Researcher: The target is bacterial ferrous iron transport protein A: MLRPLSDLKSGERGIVRELQGGRRLAARLAGLGLTPGALVGVVHNYGRGPLTVAVLHTRVALGLGQAARVLVETTEAER

The starting antibody Fv is: VH: QVQLVQSGAEVKKPGSSVKVSCKASGDTIRRLVFSWVRQAPGQGLEWMGGIIPLFDVANYAPKFQDTVTITADKSTNTVYMEMRSLRSEDTAVYYCASYDWERFESSGFDPWGQGTLVTVSS VL: QSALTQPASVSGSPGQSITISCTGTSSNIGGGNSVSWYQQHPGKAPKLMIFDVSKRPSGVSNRFSGSKSGNTASLTISGLQVEDEADYYCSSGDVAQNAYVFGGGTKLTVL

Modelled complex:
């Protein structure tokens, strides 16, 4: 299932599949490790304000607008 | 407790290929993330690439992009690394290592396989 | 040509403390990336000693501790024992290279 990274709850994870919002934003996100095929997980998402995500076991802060442009494939094989 | 058991040592000629296996027990590889790391004699550790079997997504260090293929077979709970166009400098011990997919915040690989010596000589 | 720089060797006597440094860049250690440390005895696979900069896996002695400041991570071994003689590697994710990177390794000799 393909979802915006901003919609993932704390503890959810997935694979980056698509970066939306143009070349400049995609390049900035790629520089943070958020490239297609990357494993990403949400450390903190309280529903407003910045998200904290993990990429390559590294914590990265993202604004909600940035995170909304990162589409991730998640698994339904959670409990 | 996840354990990783690798295939046995191999002796290869330059220009040939090798395929090393890494069989997991104690958990399904659908829950694991794998890496392959090599170590040439007397040298340090070098990350080659890895695979996320649940999504069948492999990633490679640029040096290995053109010669290495990493695959997973979920039905046999086994991950493979194939290296083509072998050269004598590819002589090394090849390790698989893993971590649990749900531990995305945690760094570090645990466990490691026992290693597979690949010797490339004419 | 490792991405992370470690001293080639360090030595100490039983009972002493030693520190091994690991210096990287802003795209790895310096960028908020977590750091891990591995111990490798001859002929054996690496063993995870420290993860997430300073955490110990279950079963690892509290004589092993880790820290990080800026671009440099450190592994400290207190109460040095003969069995600590091994090679030690630091590792980090590198977001610019979309890869994991290792230090070149440090040979610890216990005299």
């Amino acid at each position: 299932m393909l979802r915006p990274l901003s919609d993932l709850k704390s503890g959810e994870r997935g694979i980056v599949r698509e970066l939306q919002g143009g070349r400049r934003l995609a390049a900035r996100l790629a520089g943070l490790g958020l490239t297609p095929g990357a494993l990403v997980g949400v450390v903190h998402n309280y529903g407003r304000g910045p998200l904290t995500v993990a990429v390559l076991h590294t914590r990265v802060a993202l604004g909600l607008g940035q995170a909304a442009r990162v589409l991730v494939e998640t698994t339904e094989a959670e409990r | 407790q996840v354990q990783l058991v690798q295939s046995g040592a191999e002796v290869k000629k330059p220009g040939s290929s090798v395929k090393v296996s890494c069989k997991a027990s104690g958990d399904t590889i659908r829950r694991l993330v794998f890496s392959w790391v090599r170590q040439a004699p007397g040298q340090g550790l070098e990350w080659m690439g890895g695979i996320i079997p649940l999504f069948d997504v492999a990633n490679y260090a640029p040096k290995f992009q053109d010669t290495v293929t990493i695959t997973a077979d979920k039905s046999t709970n086994t991950v493979y690394m194939e290296m083509r166009s072998l050269r004598s400098e590819d002589t090394a011990v090849y390790y698989c290592a893993s971590y649990d997919w749900e531990r995305f915040e945690s760094s570090g690989f645990d466990p490691w396989g026992q290693g597979t010596l690949v010797t490339v000589s004419s | 040509q490792s991405a992370l720089t470690q001293p080639a060797s360090v030595s100490g006597s039983p009972g002493q403390s030693i520190t091994i440094s690991c210096t990287g860049t802003s795209s790895n250690i310096g960028g908020g990336n977590s750091v891990s440390w591995y111990q490798q005895h001859p002929g054996k696979a690496p063993k995870l000693m420290i993860f997430d900069v300073s955490k110990r896996p279950s079963g690892v002695s509290n004589r092993f501790s880790g820290s990080k400041s800026g671009n440099t991570a450190s592994l400290t071994i207190s109460g040095l024992q003969v069995e600590d003689e091994a090679d030690y590697y630091c590792s980090s994710g590198d977001v610019a290279q979309n890869a994991y990177v290792f230090g070149g390794g440090t040979k610890l000799t216990v005299l």

Where does it sit?

Modeller: HC CDR-H2 lies against the target's I15, G37 and E73 to T75. CDR-H3 covers the strands bearing target R13, L39 and V43 and reaches H57, while LC meets target L32 and L56 to R59. Numbering is sequential along each chain. Every structure here, like every gain, loss or tie, is a computational estimate rather than a measurement.

Researcher: Is the HC E105S design a stronger or weaker binder than the starting one?

Modeller: Weaker, by prediction. HC E105 in CDR-H3 rests against target V43, which serine may be too short to reach. The variant has no reliable pose to confirm that.

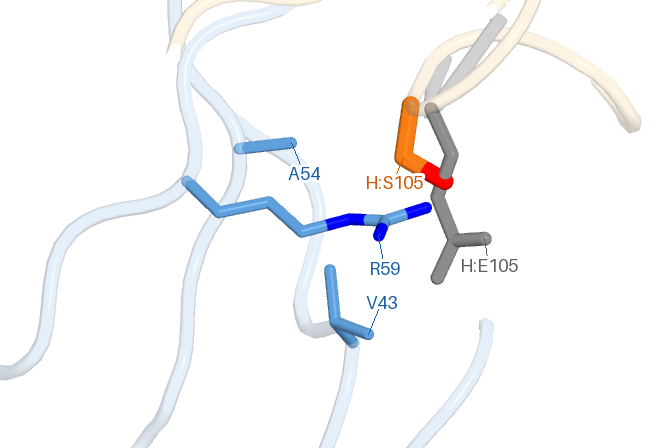
HC E105S near target V43, A54 and R59, with old side chains gray, new ones orange and target residues blue. These views use one predicted model apiece and draw its polar contacts as dashes; some don't hold up in repeat predictions, and the text doesn't count them.

Researcher: Judge HC R31Y, Y99L, F104L and E105D together: does binding drop?

Modeller: Yes, predicted binding drops sharply. HC R31 has no stable contact, but Y99 meets target H57, E105 meets V43, and F104 spreads over G11, R13, G41, V42 and A54. Losing aromatic surface may hurt, though the pose is uncertain and no replacement is isolated.

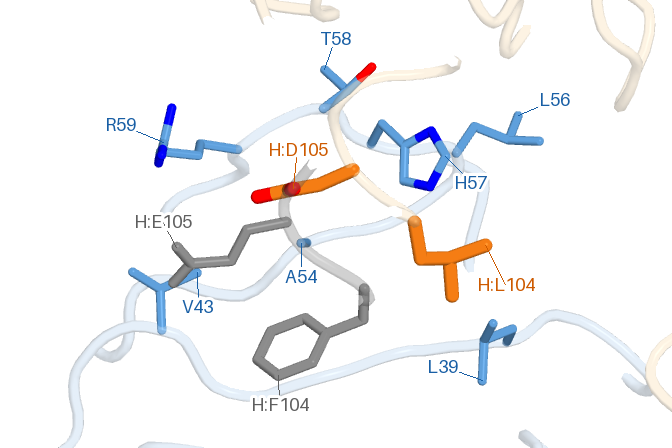
HC F104L and E105D overlaid on the earlier pose, near target V43, A54 and H57.

Researcher: Would one anticipate HC I52V with W101I to bind less well than the running best?

Modeller: No, much better binding is anticipated, and both carry forward. HC V52 keeps target I15 and adds L39. HC W101 spanned target R13 to I15 and L39, whereas isoleucine touches only L39. HC F55 gains target G14 and HC V57 gains I15, although HC E102 leaves R13. Smaller hydrophobic side chains may let CDR-H2 settle closer.

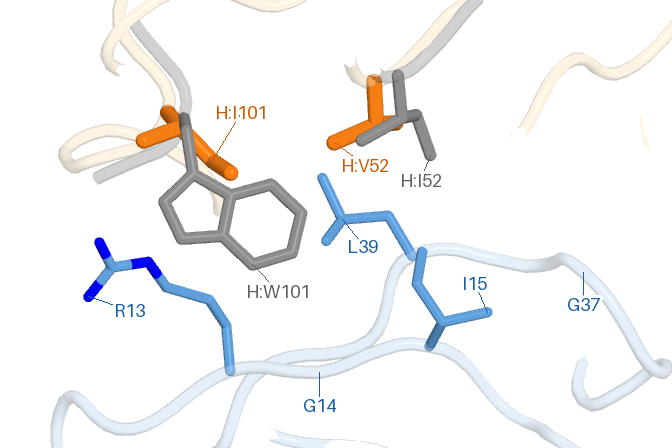
HC W101I and I52V beside target R13, I15 and L39.

Researcher: Is LC Y100M stronger or weaker than the running best?

Modeller: Much weaker in the prediction, with no dependable pose. The CDR-L3 tyrosine lies against target L56 and H57, and flexible methionine probably cannot stand in for its flat ring.

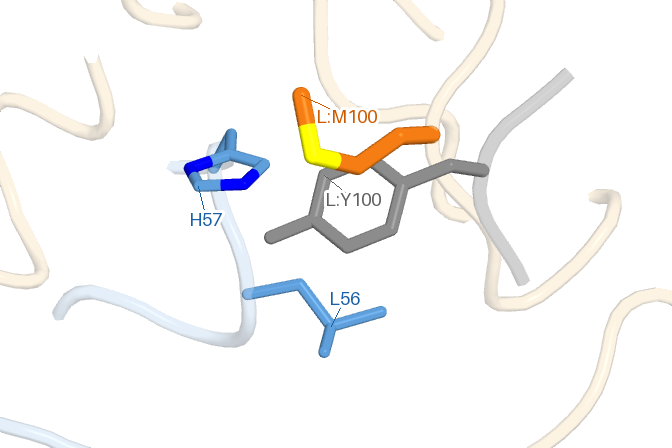
LC Y100M beside target L56 and H57.

Researcher: Judge LC N33A: does binding drop?

Modeller: No, computed binding climbs, making this the running best. In CDR-L1, alanine gives up asparagine's hydrogen bond to target T58 but still packs there. LC S34 gains a hydrogen bond to the target H57 backbone, and LC V95 reaches target G33. A snug fit seems worth more than the lost bond.

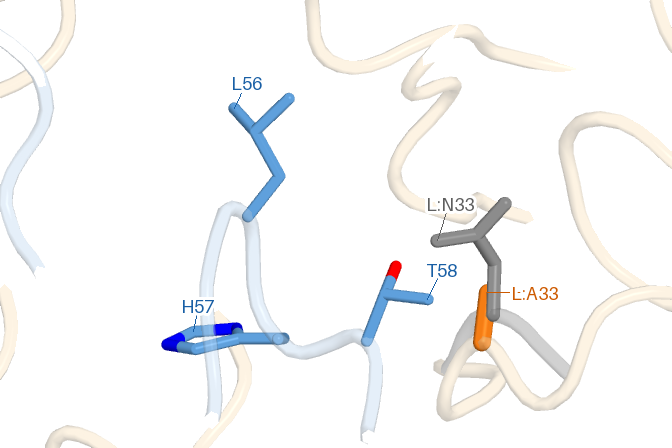
LC N33A beside target L56, H57 and T58.

Researcher: On this background, would one anticipate HC E105S to bind less well?

Modeller: Yes, far weaker binding is anticipated. HC E105 now forms a salt bridge with target R59 besides touching V43. Removing that charge pairing may explain the larger penalty, though the variant's placement is unresolved.

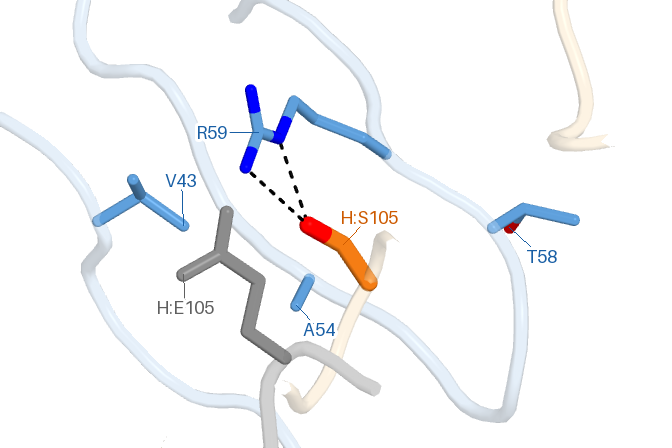
HC E105S near target V43, T58 and R59.

Researcher: Is HC Y99P with LC G31I stronger or weaker?

Modeller: It is predicted to be much weaker. HC Y99 leans on target H57, while LC G31 only grazes T58 and R59. Proline removes a ring contact and constrains the backbone, and isoleucine adds bulk. Without a trustworthy pose, either could be responsible.

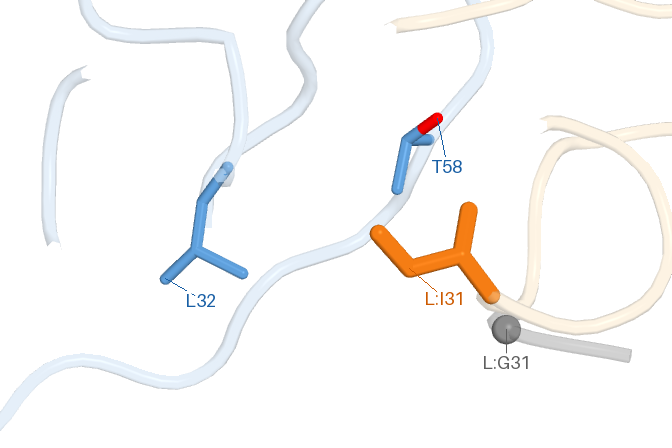
LC G31I near target L32 and T58.

Researcher: Judge HC F55K with E102P: does binding drop?

Modeller: Yes, steeply in the model, which finds no settled pose. HC F55 covers target G14, I15 and E73 to T75, and HC E102 pairs with R13. The design trades a hydrophobic ring for a charge and removes a salt bridge, both plausible costs.

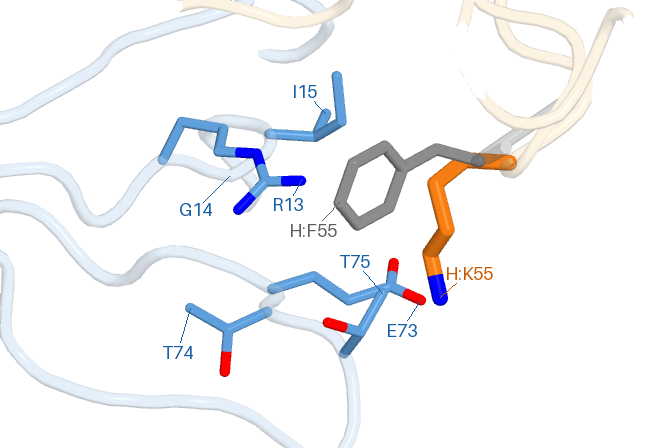
HC F55K overlaid on the earlier pose, near target I15 and E73 to T75.

Researcher: Would one anticipate HC V52L with F55V to bind less well?

Modeller: Yes, much poorer binding is expected. HC V52 sits on target L39, where leucine may crowd, and valine is probably too small for the patch under HC F55. Both stay hydrophobic, so shape appears to matter, though the new contacts are unknown.

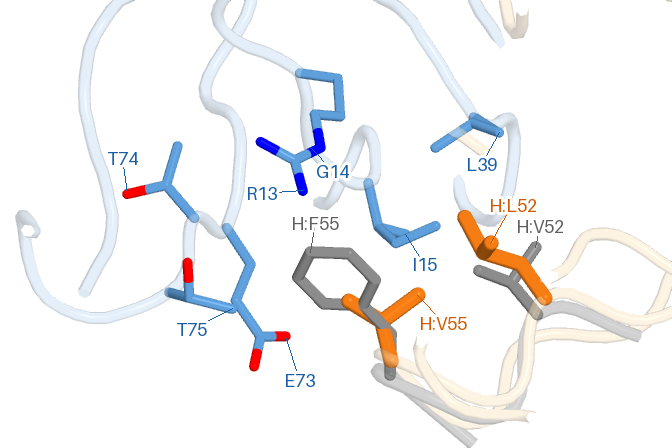
HC F55V and V52L overlaid on the earlier pose, near target I15, L39 and T74.

Researcher: Is HC D56R, E105N and S107N with LC S54N stronger or weaker?

Modeller: Far weaker, as modelled, and without a clear pose. HC D56 and LC S54 make no lasting contact, and HC S107 just brushes target H57. The evident loss is HC E105's charge beside target R59, but the other replacements may contribute.

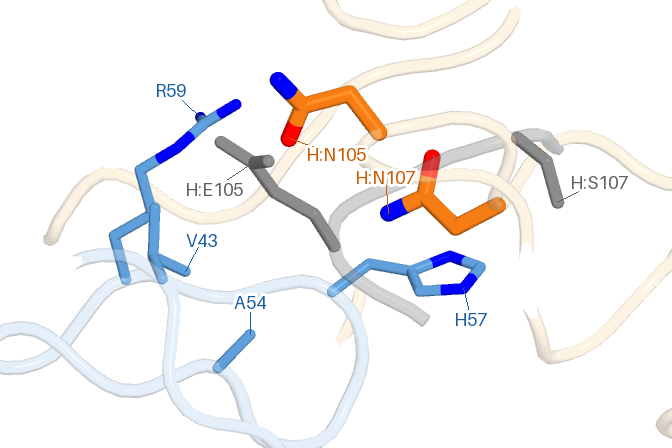
HC E105N and S107N overlaid on the earlier pose, near target V43, H57 and R59.

Researcher: Judge HC E102D, R103H, E105S and S107G: does binding drop?

Modeller: No, predicted binding climbs, and all four join the running best. HC D102 keeps the salt bridge to target R13. HC H103 makes a backbone hydrogen bond to target H57, which arginine scarcely touched, and HC G107 stays marginal there. HC S105 swaps glutamate's V43 contact and R59 salt bridge for a backbone hydrogen bond to target R59. LC G32 also bonds to R59, backbone to backbone, and HC R30 pairs with target E78. Since E105S alone is unfavorable, serine seems to depend on its altered neighbors.

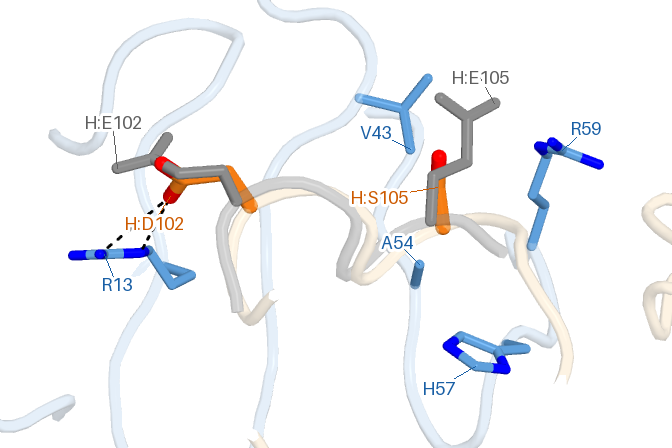
HC E105S and E102D near target R13, V43 and R59.

Researcher: Would one anticipate HC S106T with LC N98T to bind less well?

Modeller: No, comparable binding is anticipated, so neither is kept. Both are peripheral before and after, HC 106 skimming target H57 and R59, and LC 98 skimming T35 and L56. The bridge from HC R30 to target E78 disappears, suggesting it matters little.

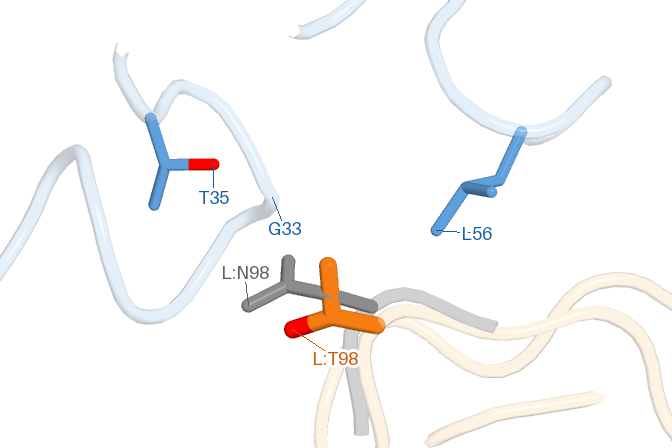
LC N98T near target G33, T35 and L56.

Researcher: Is HC F104H with LC A99W stronger or weaker?

Modeller: Much weaker is the prediction, with no firm pose. Histidine is smaller and more polar than HC F104, so may suit the surface around target G41, V42 and A54 poorly. Tryptophan could also crowd target L56, which LC A99 only just reaches.

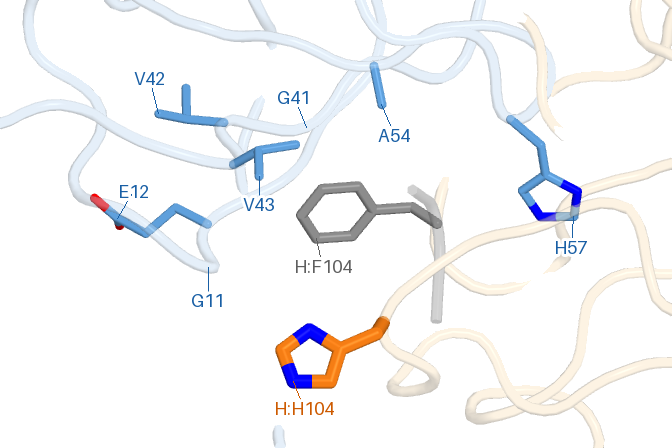
HC F104H overlaid on the earlier pose, near target G11, G41, V42 and A54.

Researcher: Judge HC I101W with G107S: does binding drop?

Modeller: Yes, computed binding falls a long way. Tryptophan touches target R13 and L39, as isoleucine does here. HC S107 gains a backbone hydrogen bond to target H57 while HC H103 loses its own. That exchange hardly explains so large a fall, though the bulkier ring may fit less well.

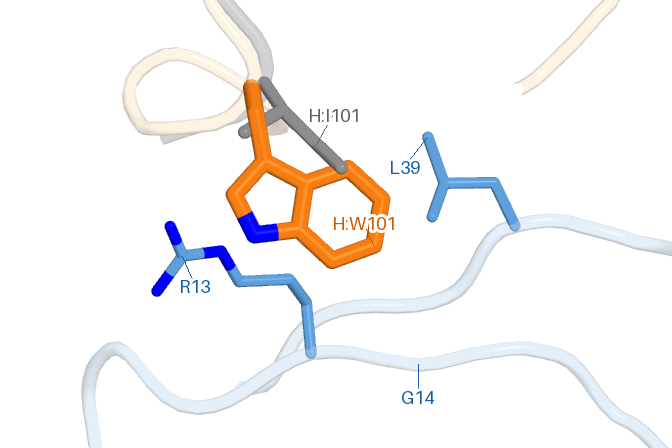
HC I101W beside target R13, G14 and L39.

Researcher: Would one anticipate HC F55G with LC G93R to bind less well?

Modeller: Yes, far weaker binding is expected. Glycine replaces the ring's broad packing with a backbone hydrogen bond to target R17. LC R93 presses on target L56 and T58, which glycine hardly met. HC F104 gains target L39 and HC G107 bonds to H57, but HC V57 leaves I15, and the hydrogen bonds from HC N59 to G37 and HC S105 to R59 vanish. The new contacts apparently cannot offset CDR-H2's loosened hold.

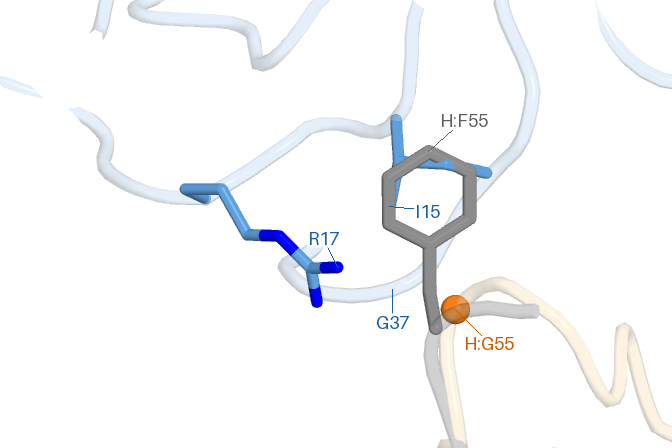
HC F55G near target I15, R17 and G37, with the old binder overlaid on the new pose.

Researcher: Is HC I101V with LC D94G stronger or weaker?

Modeller: It is modelled as much weaker, with its placement uncertain. Valine shortens the side chain lying on target R13 and L39. LC D94 has only a faint contact with target L56, but glycine might loosen CDR-L3. The two effects cannot be separated.

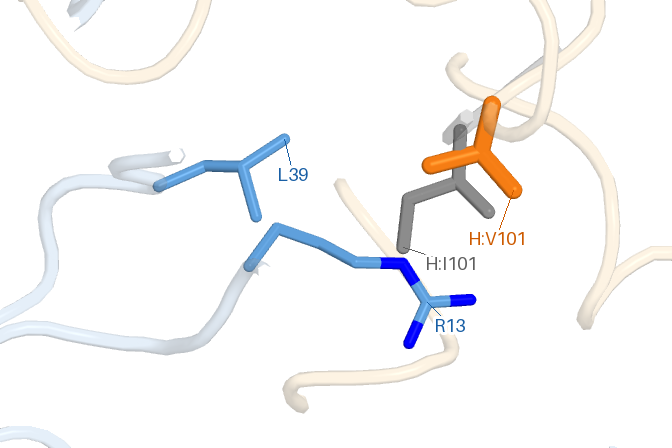
HC I101V overlaid on the earlier pose, near target R13 and L39.

Researcher: Judge HC L54S, V57L and G108S with LC Y100W: does binding drop?

Modeller: Yes, heavily by prediction, and no convincing pose emerges. Serine removes the leucine resting on target T75. The others add bulk: HC 57 at target I15 and G37, HC 108 near H57, and LC 100 at L56 and H57. Lost packing or crowding could each be the cause.

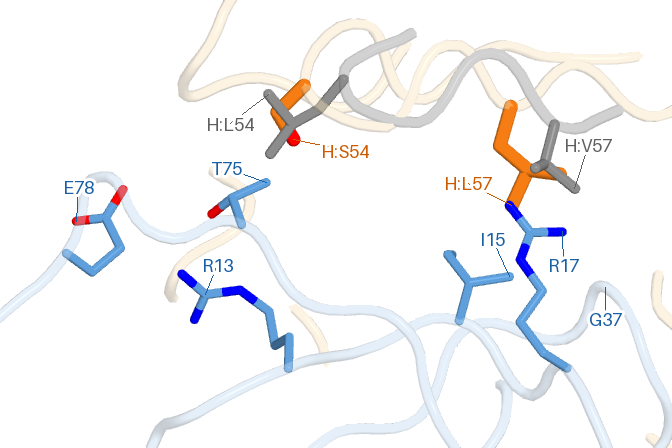
HC V57L and L54S near target I15, G37 and T75.

Researcher: Would one anticipate HC I101W, D102E and S105E with LC A33N to bind less well?

Modeller: Yes, much weaker binding is anticipated. HC W101 keeps target R13 and L39, HC E105 regains V43 and the R59 salt bridge, and LC N33 bonds to T58 again. However, HC E102 loses the bridge to target R13, and LC K55 comes near the like-charged R59. Restored polar contacts seem unable to compensate for a poorer overall fit.

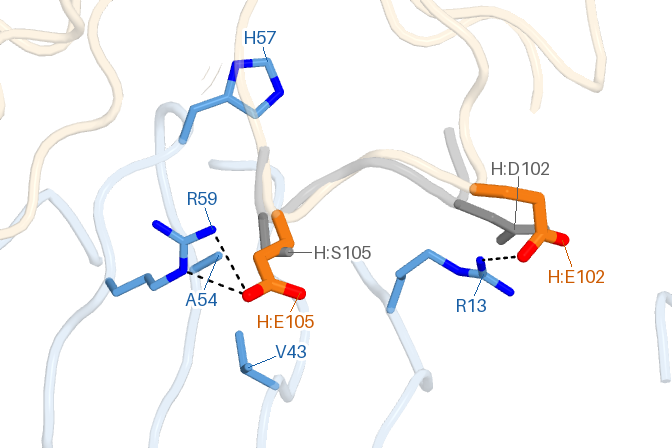
HC S105E and D102E near target R13, V43 and R59.

Researcher: Which design is best overall?

Modeller: The one carrying HC I52V, W101I, E102D, R103H, E105S and S107G with LC N33A. It has a confidently modelled interface and is predicted to bind far better than the start.

Its sequence is: VH: QVQLVQSGAEVKKPGSSVKVSCKASGDTIRRLVFSWVRQAPGQGLEWMGGIVPLFDVANYAPKFQDTVTITADKSTNTVYMEMRSLRSEDTAVYYCASYDIDHFSSGGFDPWGQGTLVTVSS VL: QSALTQPASVSGSPGQSITISCTGTSSNIGGGASVSWYQQHPGKAPKLMIFDVSKRPSGVSNRFSGSKSGNTASLTISGLQVEDEADYYCSSGDVAQNAYVFGGGTKLTVL

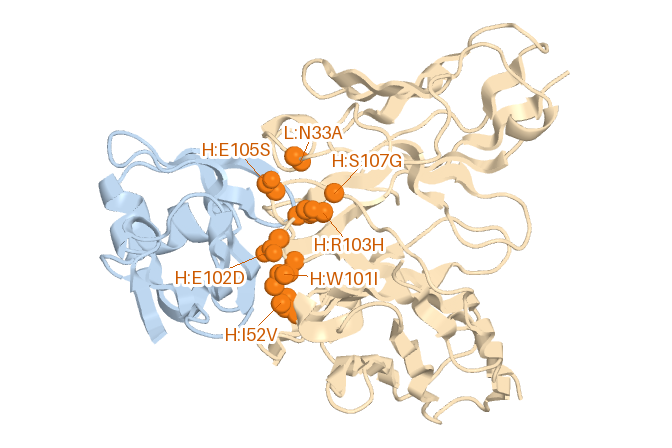
The final complex, with target pale blue, binder pale orange and side chains differing from the start as orange spheres.

Researcher: What does this target want from a binder?

Modeller: The predictions favor aromatic rings at HC F55 over target I15 and E73 to T75, HC F104 over G41 to A54's neighboring strands, and HC Y99 and LC Y100 against H57. LC Y100 is the only one of these changed alone. Around target L39 they favor compact, branched hydrophobics at HC V52 and I101, and against T58 a small LC A33.

Acidic HC D102 and LC D52 pair with target R13 and R59, while HC H103, HC S105, LC G32 and LC S34 make backbone hydrogen bonds to H57 and R59. The predictions argue against stripping the rings, adding bulk at close contacts, or shortening HC E105 without the accompanying CDR-H3 replacements.